A binder to this site on the SAV-6107-like HEPN domain-containing protein from Streptomyces had to accommodate mixed chemistry: small and branched nonpolar side chains on helices, charged groups among them, and exposed backbone at a short loop and at the end of the chain. The binder was a nanobody, numbered sequentially along its chain, as was the target. All structures and effects on binding came from computation rather than experiment.

Target sequence: MAIDRLTEAHRCGRLYAALAALERLGEGAHHSLGRPGTRRQVSTEPRKHLTVHLWQAGRYLAAAARRGEGPAAAVVFRQLPDLLPLRRELPGEIRDPAERARFQEGVQEQEAAIGKALAEL

Starting nanobody: QVQLVESGGGLVQAGGSLRLSCAASGSFSGIIKMGWYRQAPGKQREVVATSTGGVFIYYADSVKGRFTISRDNDKNTVDLQMNNLKPEDTADYYCRAYIRDPSGTYTHYWGQGTQVTVSS

Predicted structure:
């Protein structure tokens, strides 16, 4: 079977959205991942620009807890296992328009899922 | 202890607007979430809109584009601007907040509710 790059791109978009939300809760105004420039970098080269944030997820959770946002951060953090890379590493690049569209769909779907999960908190 | 006080309900014709407000007062160290819920006669209470962590906003599908939630962290208030109201929006509207008390315990609080009636 050919590598399913569309599924990987969609999954990367979901992971990006979850990590951006978690960083925002932990870092507040000092967040970087949710900014448009960083989103563009991740959407084209996720291994290069998203991997460090995956490594930092626990730190963002702890920082959010210190800010009094622990319950909200826990909701987001609990979603991460289903979004982890299916391979050893994130994709090195997201190439064509179809893959990029799938990435953006993943972002939107995960943002909606987070919003709904937080509404139930 | 914490109290939530709603205001702004009333009677309005279809197509009209109302603005609900809810203020939190009492002893607490932080407010995680504030939101609006509603309950029509004979129906279960449902979420209308919530604001979590100061940045995460949720709307029920039935109110998207017509209702806007806004939160003032300095005043500990949450408002719901309701535009283009429909008879099916008729309900008791309740403020709800998820609040960290000074001891570090997280507790949900409800307001007493405010009635919104939309006439056709």
């Amino acid at each position: 079977m050919a590598i399913d790059r569309l599924t990987e791109a969609h999954r990367c978009g979901r992971l990006y959205a979850a990590l951006a939300a978690l960083e925002r809760l932990g870092e507040g105004a000092h967040h970087s991942l949710g900014r448009p420039g960083t989103r563009r970098q991740v959407s084209t080269e996720p291994r290069k620009h998203l991997t460090v944030h995956l490594w930092q997820a626990g730190r963002y959770l702890a920082a959010a807890a210190r800010r009094g946002e622990g319950p909200a951060a826990a909701v987001v953090f609990r979603q991460l296992p289903d979004l982890l890379p299916l391979r050893r590493e994130l994709p090195g690049e997201i190439r064509d328009p179809a893959e990029r569209a799938r990435f953006q769909e993943g972002v939107q779907e995960q943002e909606a899922a987070i919003g709904k999960a937080l509404a139930e908190l | 202890q914490v109290q939530l006080v709603e205001s702004g309900g009333g009677l309005v014709q279809a197509g009209g607007s109302l603005r609900l407000s809810c203020a939190a007062s009492g002893s607490f160290s932080g407010i995680i979430k504030m939101g609006w819920y509603r309950q029509a006669p004979g129906k279960q209470r449902e979420v209308v809109a919530t604001s979590t962590g100061g940045v995460f906003i949720y709307y029920a599908d039935s109110v998207k584009g017509r209702f806007t939630i806004s939160r003032d962290n300095d005043k500990n208030t949450v408002d719901l601007q309701m535009n283009n109201l429909k008879p099916e929006d008729t309900a008791d509207y309740y403020c709800r907040a998820y609040i960290r008390d000074p001891s570090g315990t997280y507790t949900h609080y409800w307001g007493q509710g405010t009635q919104v009636t939309v006439s056709s």

Initially, the binder's CDR1 used Lys33 to hydrogen-bond to the target backbone at Leu118, Ala119 and Leu121. In CDR2, Thr50, Thr52 and Tyr58 lay along the target's last helix, Val55 rested on target Arg24, and Phe56 met target Ala21, Leu25 and Leu118. In CDR3, Tyr98 covered target Pro71 and Leu121, while Tyr106 touched Pro71 and bonded to the target's Gly68 backbone.

In trial 1, G30H/G54A/T105R was predicted to stabilize the complex and became the current lead. Binder Gly30 had made no lasting contact, whereas His30 lay against target Gly68 and Glu69 and hydrogen-bonded to the latter. Binder Ile32 also settled onto target Pro71. Positions 54 and 105 engaged nothing steadily before or after, so the pairing of imidazole and carboxylate was the likeliest contributor, although it was not tested alone.

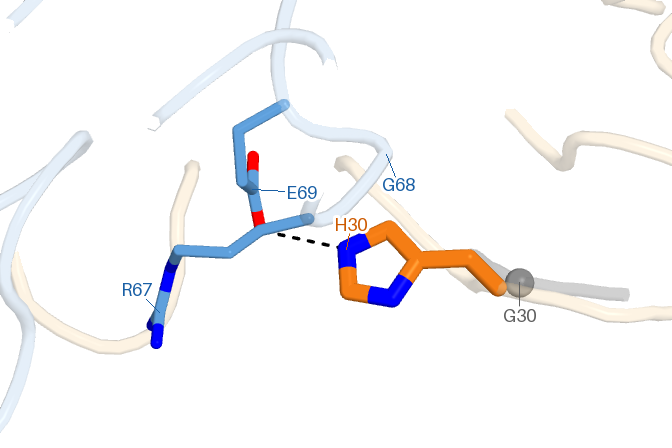
G30H near target Arg67, Gly68 and Glu69, with the old side chain in gray, the new one in orange and target residues in blue. Here and below, any dashes link polar atoms that lie close in one sampled model; a bond that most other predictions lack is treated as absent in the text.

Trial 2, I32L, left the prediction essentially unchanged and was not kept. Leucine preserved this CDR1 position's contact with target Pro71 and added one with Glu69. The two nonpolar isomers apparently served about equally well.

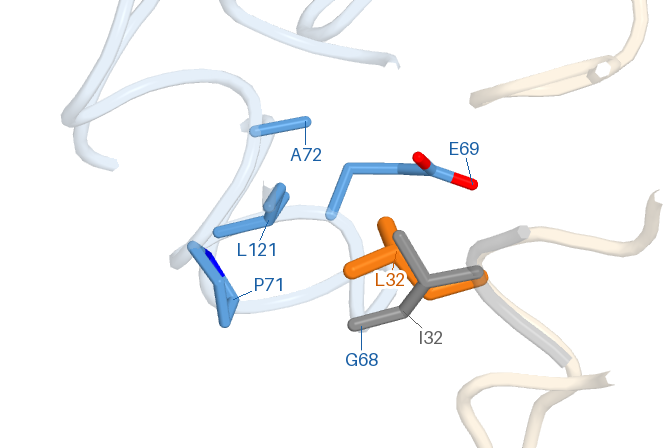
I32L beside target Glu69, Pro71 and Ala72.

I31V/I32L/K33V/V55G came out ahead in the prediction in trial 3 and became the current lead. Binder Val33 exchanged lysine's backbone hydrogen bonds for nonpolar contact with target Leu121, whose backbone now bonded to binder Arg96. Leu32 again reached target Glu69 and Pro71, and position 31 remained uninvolved. Gly55 largely gave up valine's contact with target Arg24, but the binder's Ala54 backbone bonded to that arginine and its Phe56 reached target Ile114. Smaller side chains may have let CDR2 seat more closely, though no single edit could be credited.

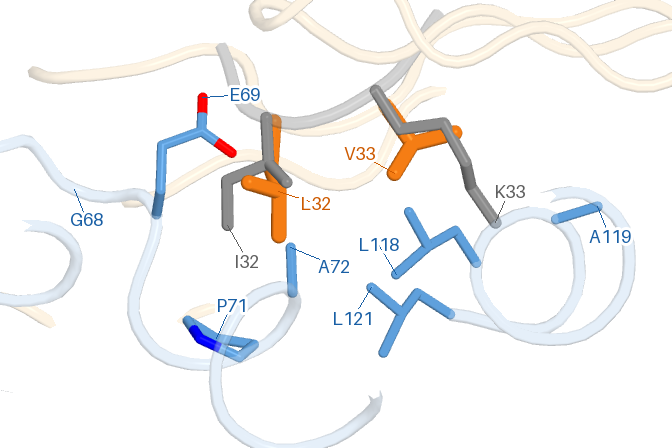
I32L and K33V with target Glu69, Pro71, Leu118, Ala119 and Leu121.

Trial 4, L32F/G53E/I57F/R96A, fell far behind the current lead in the prediction. No reliable binding arrangement emerged, so new contacts could not be assessed. Binder Glu53 may have been repelled by target Glu69, which Gly53 had grazed, and Ala96 could not supply arginine's hydrogen bond to target Leu121. The edits also put rings in place of Leu32 and of Ile57, which had only brushed target Gly115.

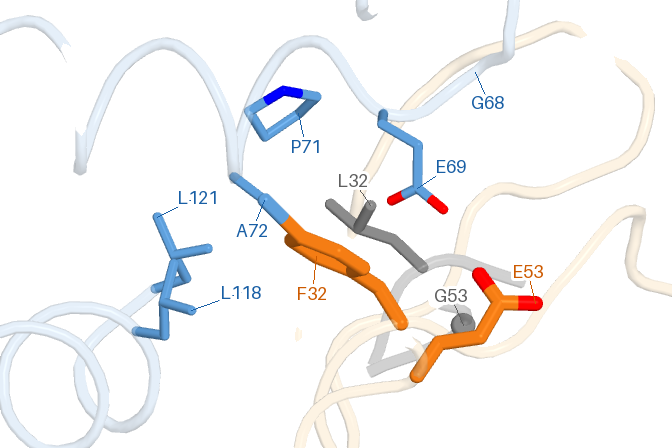
L32F and G53E near target Glu69, Pro71 and Leu121.

In trial 5, A54S/F56L/R96N/R100S was predicted to destabilize the complex severely. Binder Leu56 kept target Ala21, Leu25 and Leu118 but lost Arg24 and Ile114. Asn96 no longer reached target Leu121, and Ser100 lost a marginal contact with target Gly68. Ser54 retained the backbone bond to target Arg24 and added contact with Leu25, while binder His30 switched its bond from target Glu69 to the Gly68 backbone. Reduced nonpolar coverage and the missing Arg96 bond were both plausible costs.

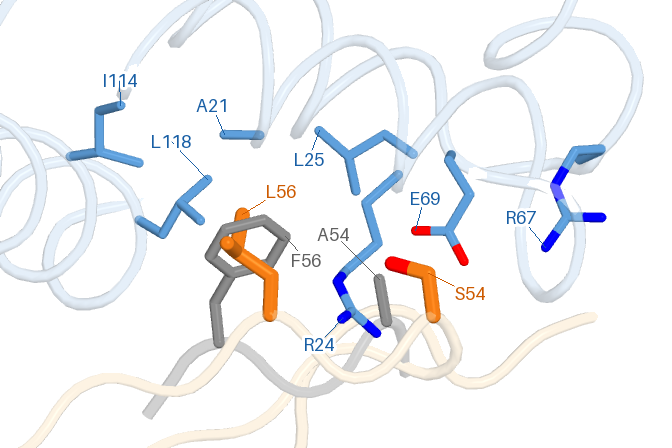
F56L and A54S with target Ala21, Arg24, Leu25, Ile114 and Leu118.

D101G, in trial 6, made no appreciable difference to the prediction and was not adopted. Neither residue at this CDR3 position held a contact with the target. A bond appeared between the binder's Gly55 backbone and target Arg24, without evident benefit.

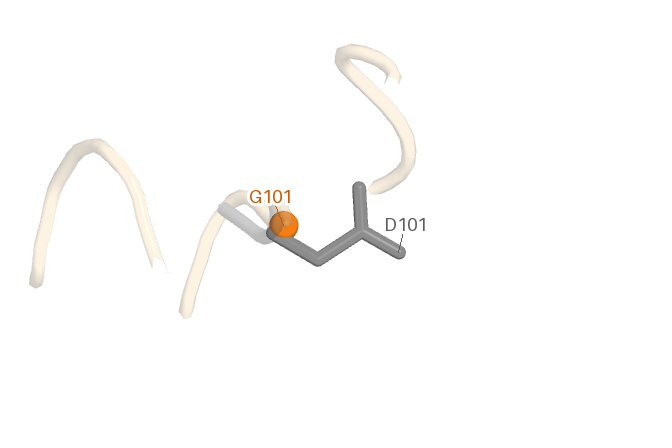
D101G, with no target residue close enough to be drawn.

Trial 7 introduced T52W/F56V/Y98I, which came out far behind in the prediction. Binder Trp52 extended threonine's contact with target Leu118 to Ala72 and Leu121. However, Val56 held only target Leu25, Ile98 lost target Pro71, and binder Val33 and His108 both lost target Leu121. The added ring apparently could not make up for those removed, and it may have displaced its neighbors.

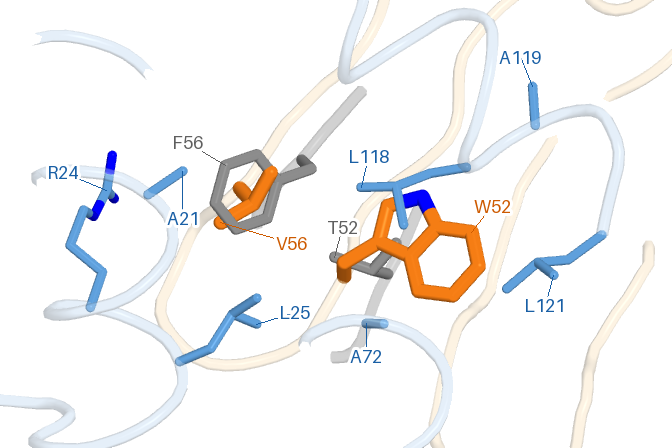
F56V and T52W among target Leu25, Ala72, Leu118 and Leu121.

A large predicted destabilization followed H30G/V31S/A54G in trial 8. Reverting binder position 30 removed its contact with target Gly68 and its hydrogen bond to Glu69. Position 31 still had no steady partner, and Gly54 kept the backbone bond to target Arg24. The lost histidine was the most visible explanation, although the glycines could also have loosened the loops.

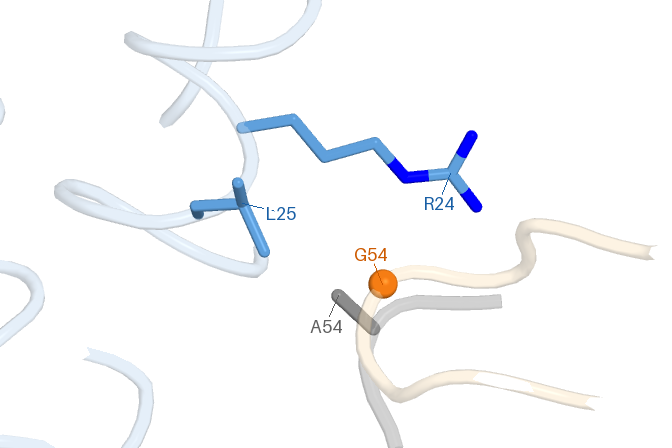
A54G beside target Arg24 and Leu25.

In trial 9, L32F/A54L/Y98N was predicted to destabilize the complex markedly. Binder Phe32 added contacts with target Ala72 and Leu121, and Leu54 added Leu25 and Glu69. Against this, Asn98 lost target Pro71, and unedited binder residues suffered: His30 lost its bond to target Glu69, Val33 lost Leu121 and Phe56 lost Ile114. The added bulk may have pushed established contacts apart.

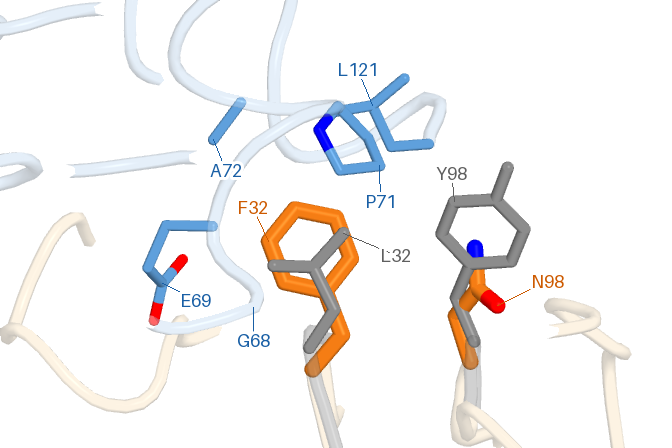
L32F and Y98N near target Pro71, Ala72 and Leu121.

L32M/V33H/Y58R/Y106K, in trial 10, trailed far behind in the prediction and yielded no dependable bound structure. In the current lead, binder Tyr58 lay across target Gly115, Lys116 and Ala119, and Tyr106 held target Gly68 and Pro71. Flexible cations probably suited these surfaces less well than flat rings, particularly beside Lys116. The effects of replacing Leu32 and Val33 could not be separated from these.

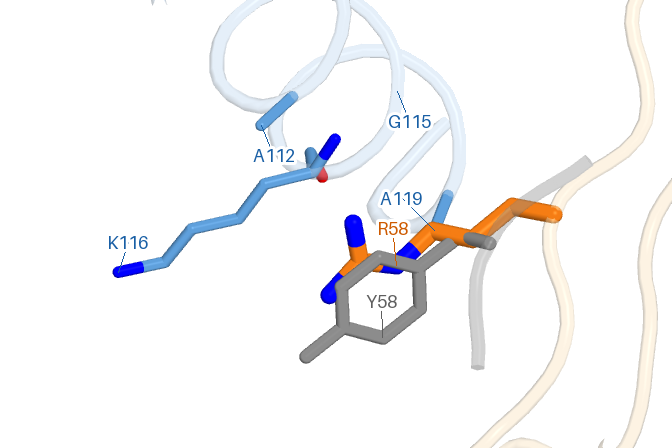
Y58R alongside target Gly115, Lys116 and Ala119.

Trial 11, G53S, was predicted to stabilize the complex and became the current lead. Where binder Gly53 had only skimmed target Glu69, serine hydrogen-bonded to it. This lone edit suggested that a small, neutral donor suited the carboxylate, consistent with the repulsion proposed for Glu53.

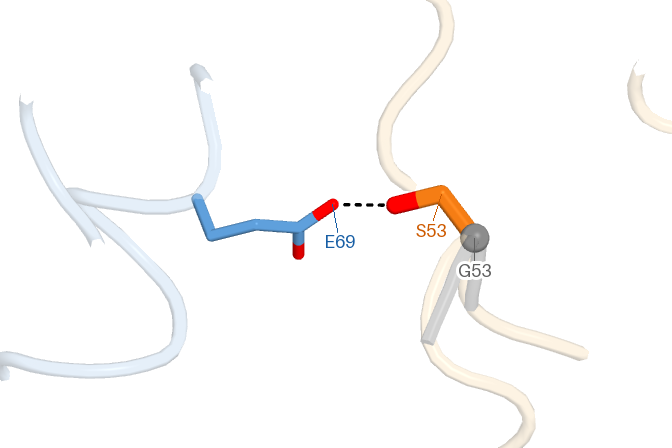
G53S next to target Glu69.

In trial 12, L32V/A54G/T107H came out behind in the prediction. The shorter binder Val32 gave up leucine's firm contact with target Glu69 and Pro71, leaving only glancing contacts nearby. Gly54 still bonded to target Arg24, and position 107 stayed clear of the target. Insufficient reach at position 32 was a reasonable but unproven cause.

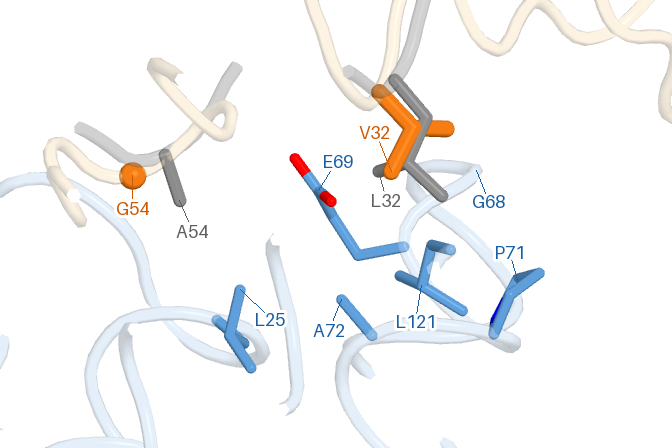
L32V and A54G with target Leu25, Glu69 and Pro71.

Trial 13, L32V/G55A/R100F, was predicted to destabilize the complex greatly. Binder Val32 again fell short, and Phe100, like arginine, merely brushed target Gly68. Ala55 lost the backbone bond to target Arg24 that Gly55 made in the current lead, perhaps because the loop needed a conformation more accessible to glycine.

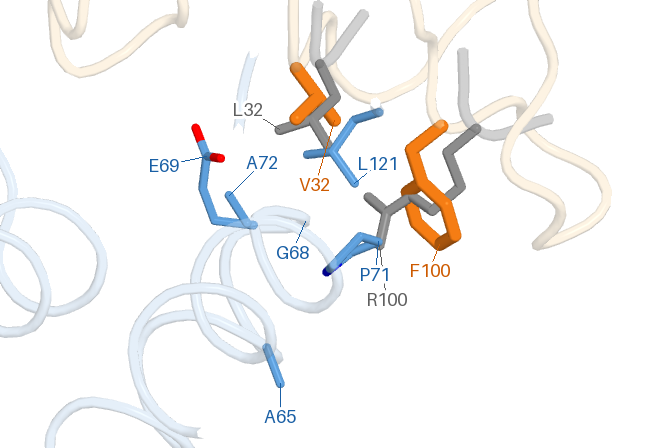
L32V and R100F near target Gly68, Glu69 and Pro71.

F56V alone, in trial 14, came out far behind in the prediction. The binder's phenylalanine had spanned target Ala21, Arg24, Leu25, Ile114 and Leu118, whereas valine kept only Leu118. A new bond from binder His108 to the target's Leu121 backbone did not compensate. Nonpolar character was evidently not enough without the size to bridge both helices.

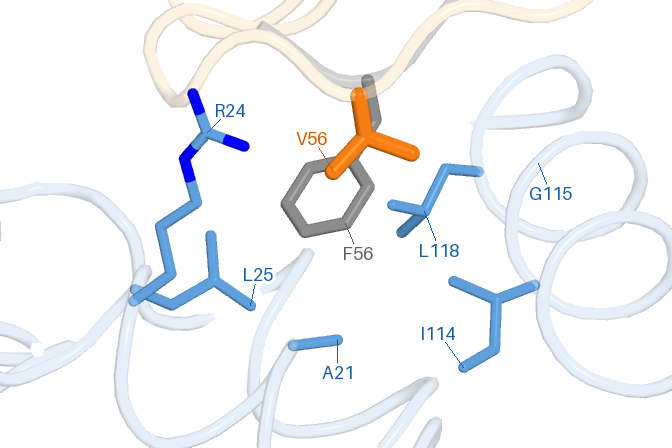
F56V facing target Ala21, Arg24, Leu25, Ile114 and Leu118.

In trial 15, L32N/F56Y/Y98G/R100M was predicted to destabilize the complex strongly. Binder Asn32 traded its nonpolar contacts for a bond to the target's Gly68 backbone, while binder Tyr106 lost its own bond there. Tyr56 lost target Arg24 and Leu25, possibly to accommodate its hydroxyl. Gly98 abandoned target Pro71 and Leu121, a gap that binder Met100 and Tyr106, respectively, seemed to fill inadequately.

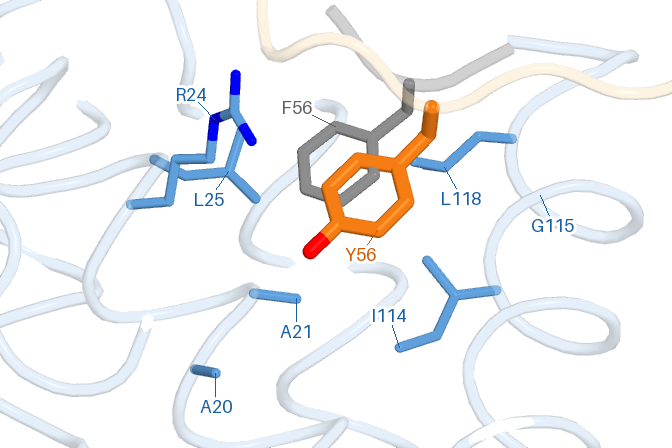
F56Y with target Ala21, Arg24, Leu25, Ile114 and Leu118.

The best design overall was that of trial 11, carrying G30H/I31V/I32L/K33V/G53S/G54A/V55G/T105R. It came out far ahead of the start in the prediction, with a confidently modelled interface.

Final nanobody: QVQLVESGGGLVQAGGSLRLSCAASGSFSHVLVMGWYRQAPGKQREVVATSTSAGFIYYADSVKGRFTISRDNDKNTVDLQMNNLKPEDTADYYCRAYIRDPSGRYTHYWGQGTQVTVSS

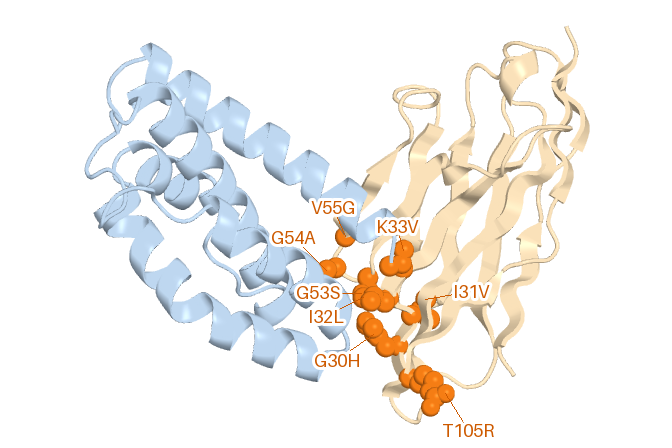
The final complex, with the target in pale blue, the binder in pale orange and side chains that differ from the start as orange spheres.

The predictions favored a binder that combined broad nonpolar coverage with well-placed hydrogen bonds. The clearest evidence supported Phe56, bridging the target helices around Leu25 and Leu118, and a small donor, Ser53, at target Glu69. Combined edits further supported His30 at target Gly68 and Glu69, leucine or isoleucine at position 32 against target Pro71, and Val33 and Arg96 at target Leu121. The favored designs kept binder Tyr58 along the target's last helix, Tyr98 and Tyr106 over target Pro71, and small residues at positions 54 and 55 with their backbone bonded to target Arg24. Shrinking Phe56 was clearly disfavored. With less certainty, so were replacing the tyrosines, shortening position 32, placing like charges beside target Glu69 or Lys116, and adding bulk that gained contacts at the expense of existing ones.